Side-chain swaps in a minibinder against a GAF domain-containing protein

Our target is a GAF domain-containing protein from Alphaproteobacteria: MDCLRLQTLETAPDLYAALDQLMAEIVGHKLFTLMVIDHATREAARVYSSNPEAYPVKGRKPLGGMGVWGAQVLDKGMAYIGEDADDLRSVFPDHETIRGLGCESVLNVPVYDQDTVIGTMNLLHEAHWYCLAHIARCAPFAASLAPRFAAWSAQSHG

We start from this 92-residue minibinder: RRRRRRRRFRRLNSDRRERLLEILEEYKEEFEELLEEFSDDPATKWAIRQVLFYISKILKEKDFSEDQLEDLFEFADEVEEFLRFIRARRRR

This is the structural model for those sequences.
């Protein structure tokens, strides 16, 4: 079932847009973004956004001082679920923008290469939307992003 | 599933909890074997380690509410799908 969807996705001409639609269908989101991490500069670059007016593709953010979220997602490589607006307020400086989009929960799924996190797949929705089943459901799709994120990073050397 | 949440039998939740833990223990063992087969695929290896982390957390929990058990069986189903995916990437 989901394995067949993954094979189709891996051959899609616009992988990021196809993944956006698939994640909306099988998990659900009001906002979907993909971020690639440049460990040399300690920045994250948004390479895809389902809402570019609020979260533009070219946006870059320094990763320093990310606190507990950074320790969990970036250092330990573990997915994060923020359950409600209070969780998001405690973690994300942009929580008011998130809430303005109708989002009060988040699922951040790390993407790995060579034993390091090279990016994240991020889904946001109403409060209490995400659970552990979603982490498992997202895992194969997050894993499929690794070659594309690595290629994006190599291209950025130019 | 309000009808399944009518507190009829505490024993039913205990039996379901035991079955869930047995299923997850089996998946844990299968994933631990698979980790060695993906030494040259770090993205897949780390995805497996993430799933193993949550399986291990669940295996240490002492009690679950009825709603938690429903969510955790769904998690177990998704873990099985991920296991099928991993096996398919290795074969053929």
């Amino acid at each position: 079932m989901d394995c067949l969807r993954l094979q189709t996705l891996e051959t899609a001409p616009d992988l990021y847009a196809a993944l956006d639609q698939l994640m909306a269908e099988i998990v659900g989101h009001k906002l979907f973004t993909l971020m690639v991490i440049d460990h040399a500069t300690r920045e994250a670059a948004r390479v895809y956004s389902s809402n570019p007016e609020a979260y533009p593709v070219k946006g870059r953010k320094p990763l320093g001082g990310m606190g507990v979220w950074g320790a969990q997602v970036l250092d330990k490589g573990m997915a994060y679920i923020g359950e409600d607006a209070d969780d998001l307020r405690s973690v994300f400086p942009d929580h008011e923008t998130i809430r303005g989009l109708g989002c009060e929960s988040v699922l951040n799924v790390p993407v790995y290469d060579q034993d390091t996190v090279i990016g994240t797949m991020n889904l946001l929705h109403e409060a209490h939307w995400y659970c552990l089943a979603h982490i498992a459901r997202c895992a194969p799709f997050a894993a499929s992003l690794a070659p594309r994120f690595a290629a994006w990073s190599a291209q950025s050397h130019g | 599933r309000r009808r399944r949440r009518r507190r009829r039998f505490r024993r039913l939740n205990s039996d379901r909890r035991e079955r869930l833990l047995e299923i997850l223990e089996e998946y844990k063992e299968e994933f631990e074997e698979l980790l060695e087969e993906f030494s040259d695929d770090p993205a897949t290896k780390w995805a497996i380690r993430q799933v193993l982390f949550y399986i291990s957390k669940i295996l240490k929990e002492k009690d679950f509410s009825e709603d938690q058990l429903e969510d955790l069986f769904e998690f177990a189903d998704e873990v099985e799908e991920f296991l099928r995916f991993i096996r398919a990437r290795r074969r053929r």

The site centres on the target's helical stretch from L132 to P140, flanked by C3 and L6 near its N-terminus and by M78, A79, Y112 and D115. The binder meets it with its second and third helices. Every structure and binding outcome here is computed, and none is measured. Swaps are always in the binder, and each design is compared with the baseline, the best design so far.

1. We begin with E74D+E78D. In the third helix, E74 rests against the target's A133, while E78 contacts A133 and forms a salt bridge with R137. I'd call the pair a loser for predicted binding. No reliable pose emerges. Aspartate keeps the charge but is one carbon shorter and less suited to a helix, so reach or helix stability may suffer.

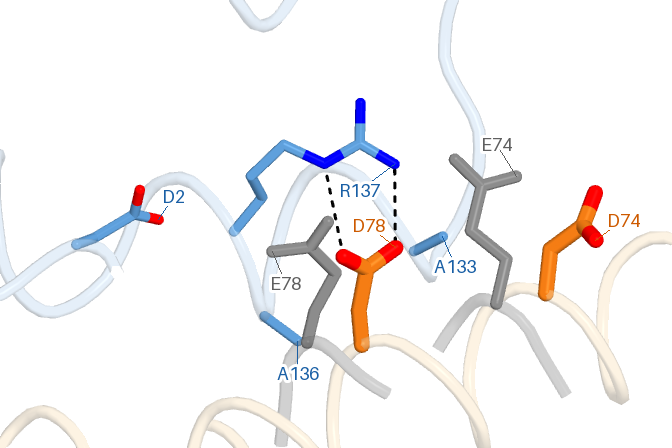
E74D+E78D beside the target's D2, A133, A136 and R137, with old side chains gray, new ones orange and target residues blue. Throughout, dashed lines are the polar contacts of just the one model drawn; a bond that most other predictions lack is treated as absent in the text.

2. Next is W46F+R49N+I58S+F75W. In the second helix, W46 lies against the target's Y112 and hydrogen-bonds to D115, while R49 and I58 make glancing contacts. F75, in the third, covers the target's L132, A133 and A136. Against the baseline, binding is predicted to be far worse. The model cannot place this binder with confidence. Phenylalanine lacks tryptophan's hydrogen-bond donor, and W75 may be too bulky, but the causes cannot be separated.

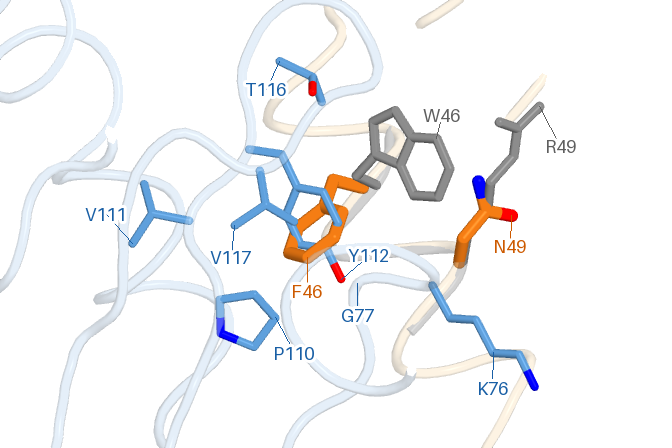
W46F+R49N laid onto the baseline pose, near the target's G77, P110 and Y112.

3. Now take A47P+R49E+E78L+E81Y. A47, R49 and E81 only brush the target, whereas E78 pairs with its R137. The computed verdict is strongly destabilizing for binding. The pose is uncertain. Proline probably disrupts the second helix, and leucine cannot form the salt bridge.

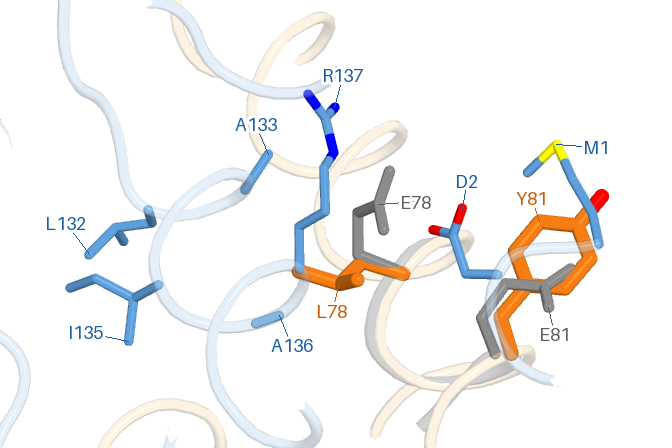
E78L+E81Y laid onto the baseline pose, near the target's M1, D2, A133 and R137.

4. D71E changes a third-helix residue that has no lasting contact with the target. Our model suggests that it enhances recognition, and it becomes the baseline. E71 just reaches the target's C131. So light a touch explains little, though glutamate's extra length and greater helix preference may both help.

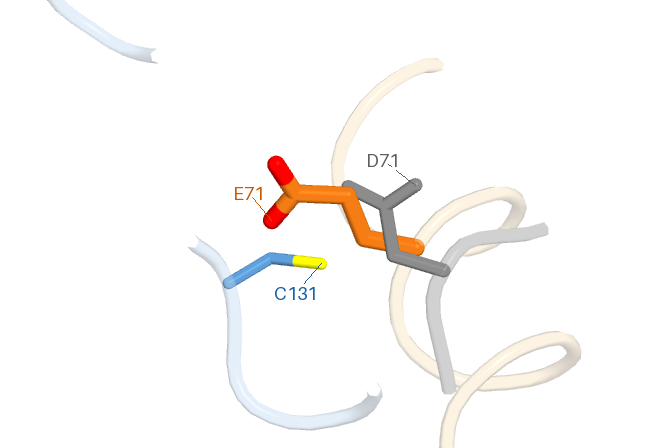
D71E beside the target's C131.

5. L72K+F75L+F85Y is all in the third helix. L72 grazes the target's L132, F75 covers L132, A133 and A136, and F85 sits on C3, L6 and P140. Relative to the baseline, this is predicted to be a much poorer binder. There is no dependable pose to inspect. A charge beside the target's greasy L132, or less bulk at binder position 75, could be responsible.

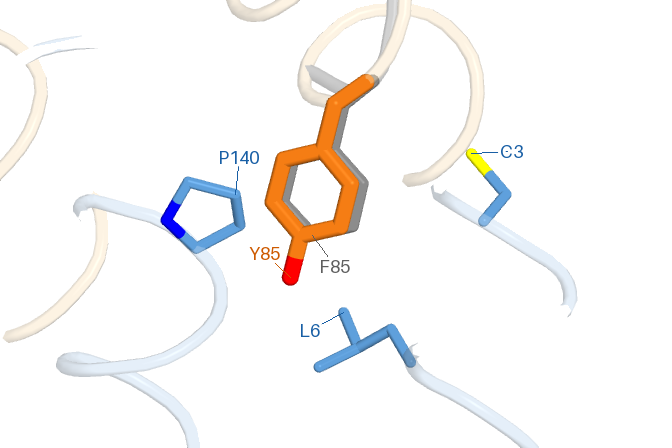
F85Y laid onto the baseline pose, with the target's C3, L6 and P140.

6. F82Y+F85Y adds a hydroxyl to each of two rings. F82 lies on the target's A139 and P140, and F85 on C3, L6 and P140. Introducing the pair is expected to raise binding, so we carry both forward. Y82 now contacts the target's C3 and P140, while Y85 spreads over C3, L4, L6 and Q7. Tyrosine may suit this partly polar edge, and F85Y is evidently tolerable in this company.

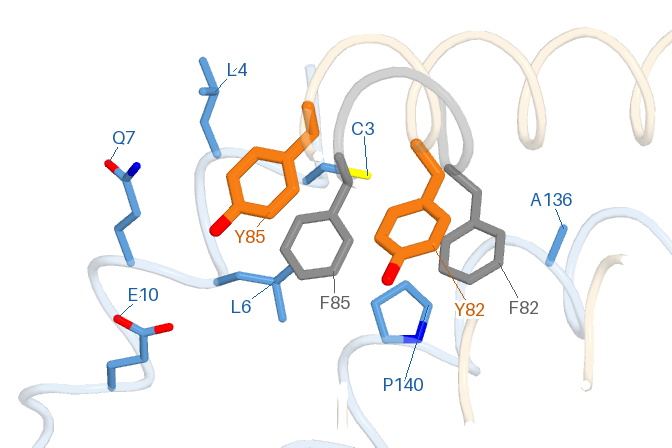
F82Y+F85Y among the target's C3, L4, L6, Q7 and P140.

7. In E71H+L72I+E74Y, the old residues lightly touch the target's C131, L132 and A133, respectively. I'd call this a heavy loser for predicted binding. H71 and Y74 remain marginal, and I72 loses contact. Further off, the binder's W46 trades the target's G77 for A139, A142 and A143, and its Q50 loses hydrogen bonds to the backbone of G77 and A79. That looser hold on the loop may be the cost.

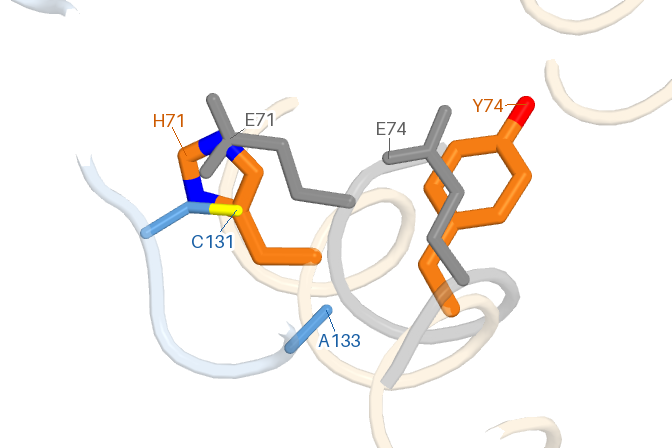
E71H+E74Y beside the target's C131 and A133.

8. Y85W enlarges the ring lying across the target's C3, L4, L6 and Q7. Set against the baseline, its computed binding is worse. Tryptophan touches the same residues, but the binder's W46 loses its contact with the target's G77, and Q50 its hydrogen bond there. The larger ring may nudge the binder away from that loop.

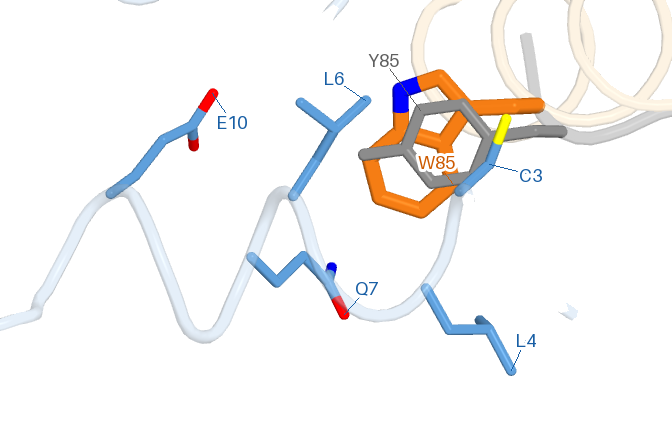
Y85W against the target's C3, L4, L6 and Q7.

9. Consider V51A+E78G+Y82A+Y85F. V51 has no regular target contact, E78 pairs with R137, and the tyrosines cover the target's N-terminal residues and P140. The prediction is sharply destabilizing for binding. No trustworthy pose results. The design gives up a salt bridge and a ring and puts flexible glycine in a helix, any of which could hurt.

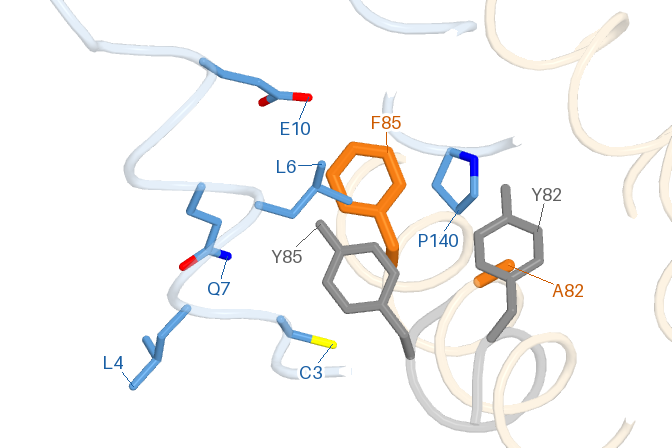
Y82A+Y85F near the target's C3, L6, Q7 and P140.

10. Then comes P42A+F53N+F75M. P42 skims the target's Q114, F53 leans on M78, and F75 covers L132, A133 and A136. Our model suggests better recognition, making this the baseline. The pose shifts: A42 has no steady contact, N53 still meets the target's M78, and M75 lies on L132 and I135. The binder's W46 gains the target's V109, I135 and A139 while leaving G77. Flexible methionine may let the helices settle differently, though no swap is isolated.

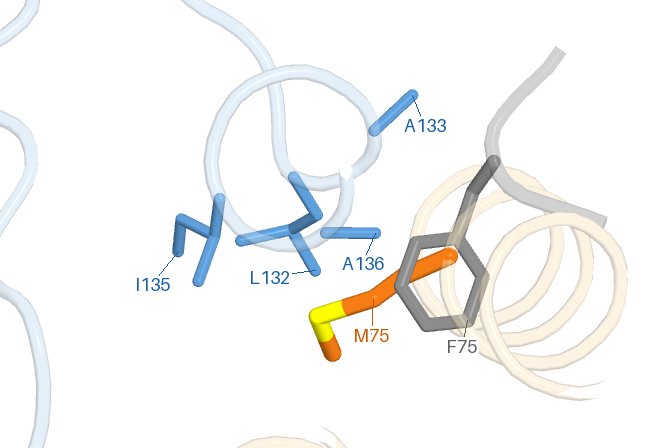
F75M with the target's L132, A133, I135 and A136.

11. In L72F+Y82H, L72 grazes the target's L132, and Y82 now rests on M1 and P140. Relative to the baseline, the modelled binder is far poorer. F72 still only grazes L132, and H82 manages just a light touch on C3. The smaller, more polar ring probably covers this nonpolar patch badly, and a new contact between the binder's R1 and the target's W129 does not compensate.

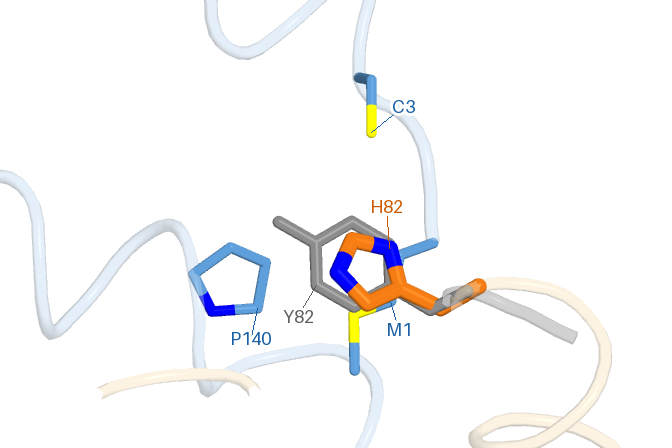
Y82H near the target's M1, C3 and P140.

12. W46E+A47W changes neighbours in the second helix. W46 nestles among the target's V109, Y112, I135, A139 and A142 and hydrogen-bonds to the P110 backbone, while A47 brushes A139. Introducing these swaps is predicted to lower binding greatly. The placement becomes unreliable. A carboxylate is poorly suited to that hydrophobic pocket, and a tryptophan one position along may have no room.

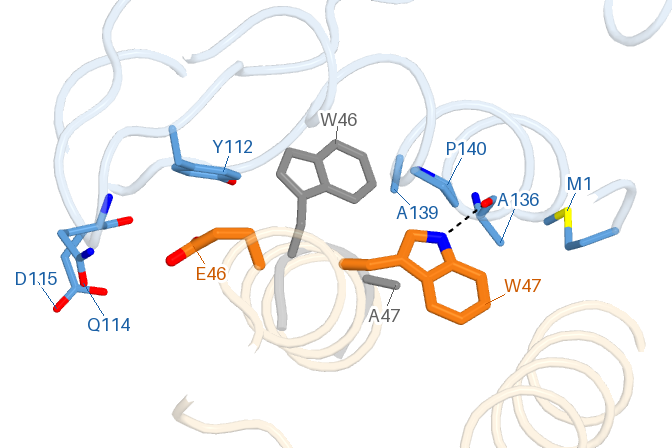
W46E+A47W near the target's Y112, D115, A136 and A139.

13. With A43V+E78T, we change A43, in light contact with the target's A139, P140 and A143, and E78, which meets A133 and pairs with R137. I'd call it a loser in predicted binding. V43 presses on the target's P140 and A143, and T78 on A136 and R137. The salt bridge is gone, and the added packing apparently cannot replace it.

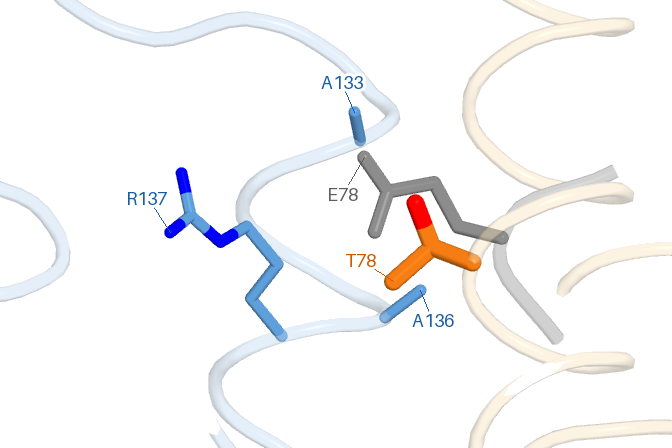
E78T beside the target's A133, A136 and R137.

14. Next is E26K+L72I+L83I+R89E. L72 skims the target's L132; the others, including E26 in the first helix, have no steady target contact in the baseline. Compared with that baseline, predicted binding is better, and we keep all four. I72 still skims L132, and E89 just reaches Q7. The binder's Q50 gains contact with the target's M78, but R49 loses a salt bridge to D115 and Y54 a hydrogen bond to A79. These contacts don't explain the gain.

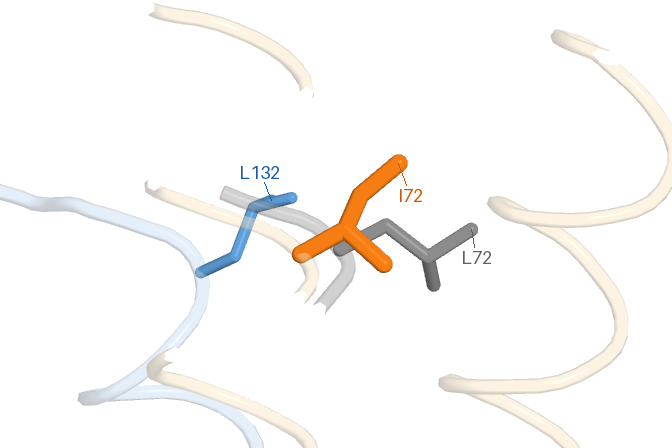
L72I beside the target's L132.

15. A43E puts a charge where alanine brushes the target's A139, P140 and A143. The computed verdict is destabilizing for binding. E43 lies against P140 and A143. Despite new salt bridges and a hydrogen bond elsewhere, the binder's W46 loses its hold on the target's G77 and A79, and Q50 leaves M78. This tight, nonpolar spot probably prefers a small side chain, which also fits the valine result.

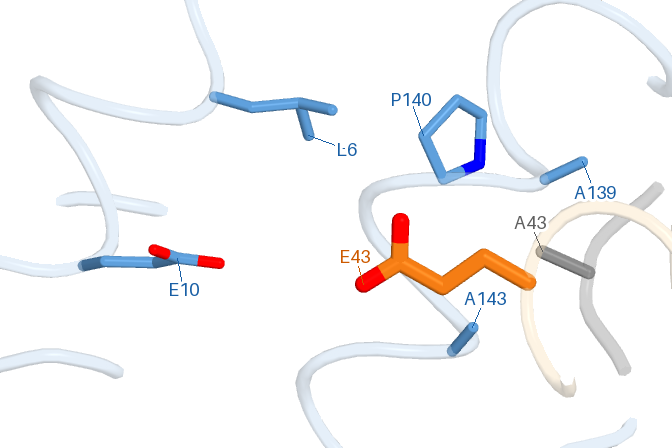
A43E near the target's A139, P140 and A143.

16. Now R4Y+R5W+Q50A+E71H. The arginines, in the binder's N-terminal tail, make no lasting target contact. Q50 touches the target's M78 and I135 and hydrogen-bonds to the A79 backbone, and E71 now hydrogen-bonds to the L132 backbone. Our model suggests that this severely hinders recognition. It finds no convincing pose. Alanine cannot make glutamine's hydrogen bond, and histidine may not reproduce glutamate's.

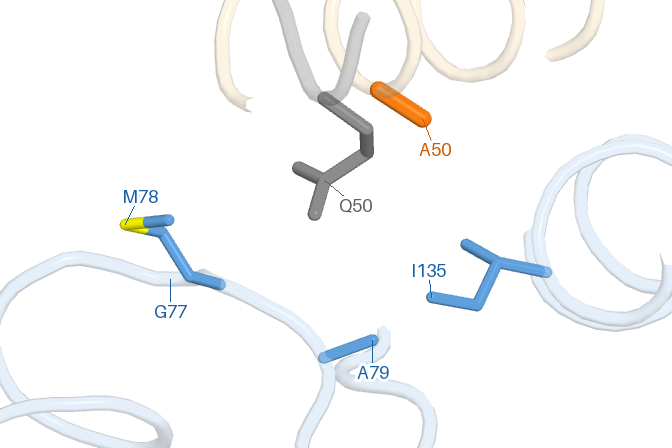
Q50A with the target's G77, M78, A79 and I135.

17. In R3K+R49E+E71V+E78A, R3 lies on the target's W129, R49 brushes K76 and M78, E71 bonds to the L132 backbone, and E78 pairs with R137. Relative to the baseline, we get a much poorer predicted binder. Its pose is unresolved. Valine and alanine can make neither glutamate's polar link, which is a plausible cause.

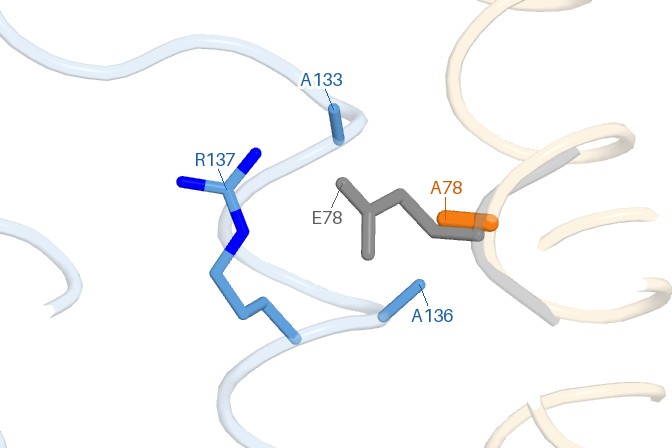
E78A laid onto the baseline pose, with the target's A133, A136 and R137.

18. E78D shortens the side chain that lies on the target's A133 and A136 and pairs with R137. Introducing it is expected to lower binding. D78 only grazes A133, the salt bridge disappears, and the pose shifts, rearranging the contacts of the binder's W46. With the charge unchanged, glutamate's reach is the likely difference.

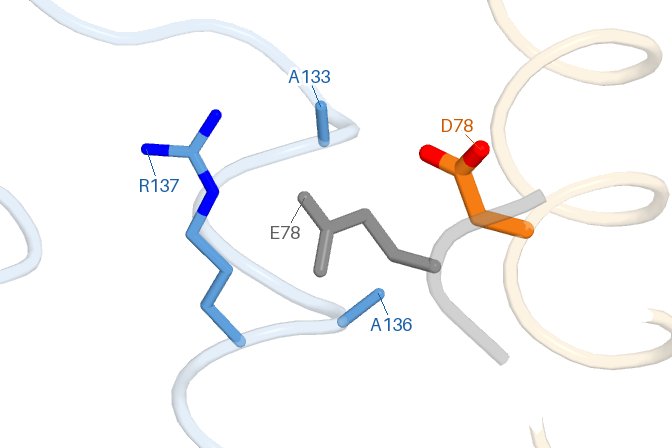
E78D beside the target's A133, A136 and R137.

The best overall is design 14, which carries D71E, F82Y+F85Y, P42A+F53N+F75M and E26K+L72I+L83I+R89E. It is predicted to bind far better than the start, with a confidently modelled interface.

Its sequence is: RRRRRRRRFRRLNSDRRERLLEILEKYKEEFEELLEEFSDDAATKWAIRQVLNYISKILKEKDFSEDQLEEIFEMADEVEEYIRYIRAERRR

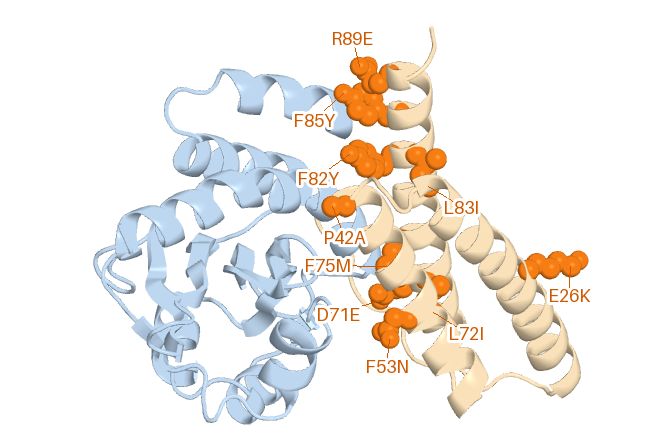
The final complex, with the target pale blue, the binder pale orange and side chains that differ from the start as orange spheres.

So what does this target want? On the binder's second helix, the predictions favor tryptophan at 46, in the pocket lined by the target's V109, Y112, I135 and A139, and glutamine at 50, bonding to the A79 backbone. Both were only replaced alongside other swaps, so their importance is inferred. Position 43 does best as a small alanine.

On the third helix, they favor glutamate at 71, reaching the target's L132 backbone, and at 78, pairing with R137. The binder's Y54 and M75 cover the target's L132, and tyrosines at 82 and 85 cover C3, L4 and P140. The clearest things to avoid, each predicted to weaken binding on its own, are aspartate at 78, glutamate at 43 and tryptophan at 85.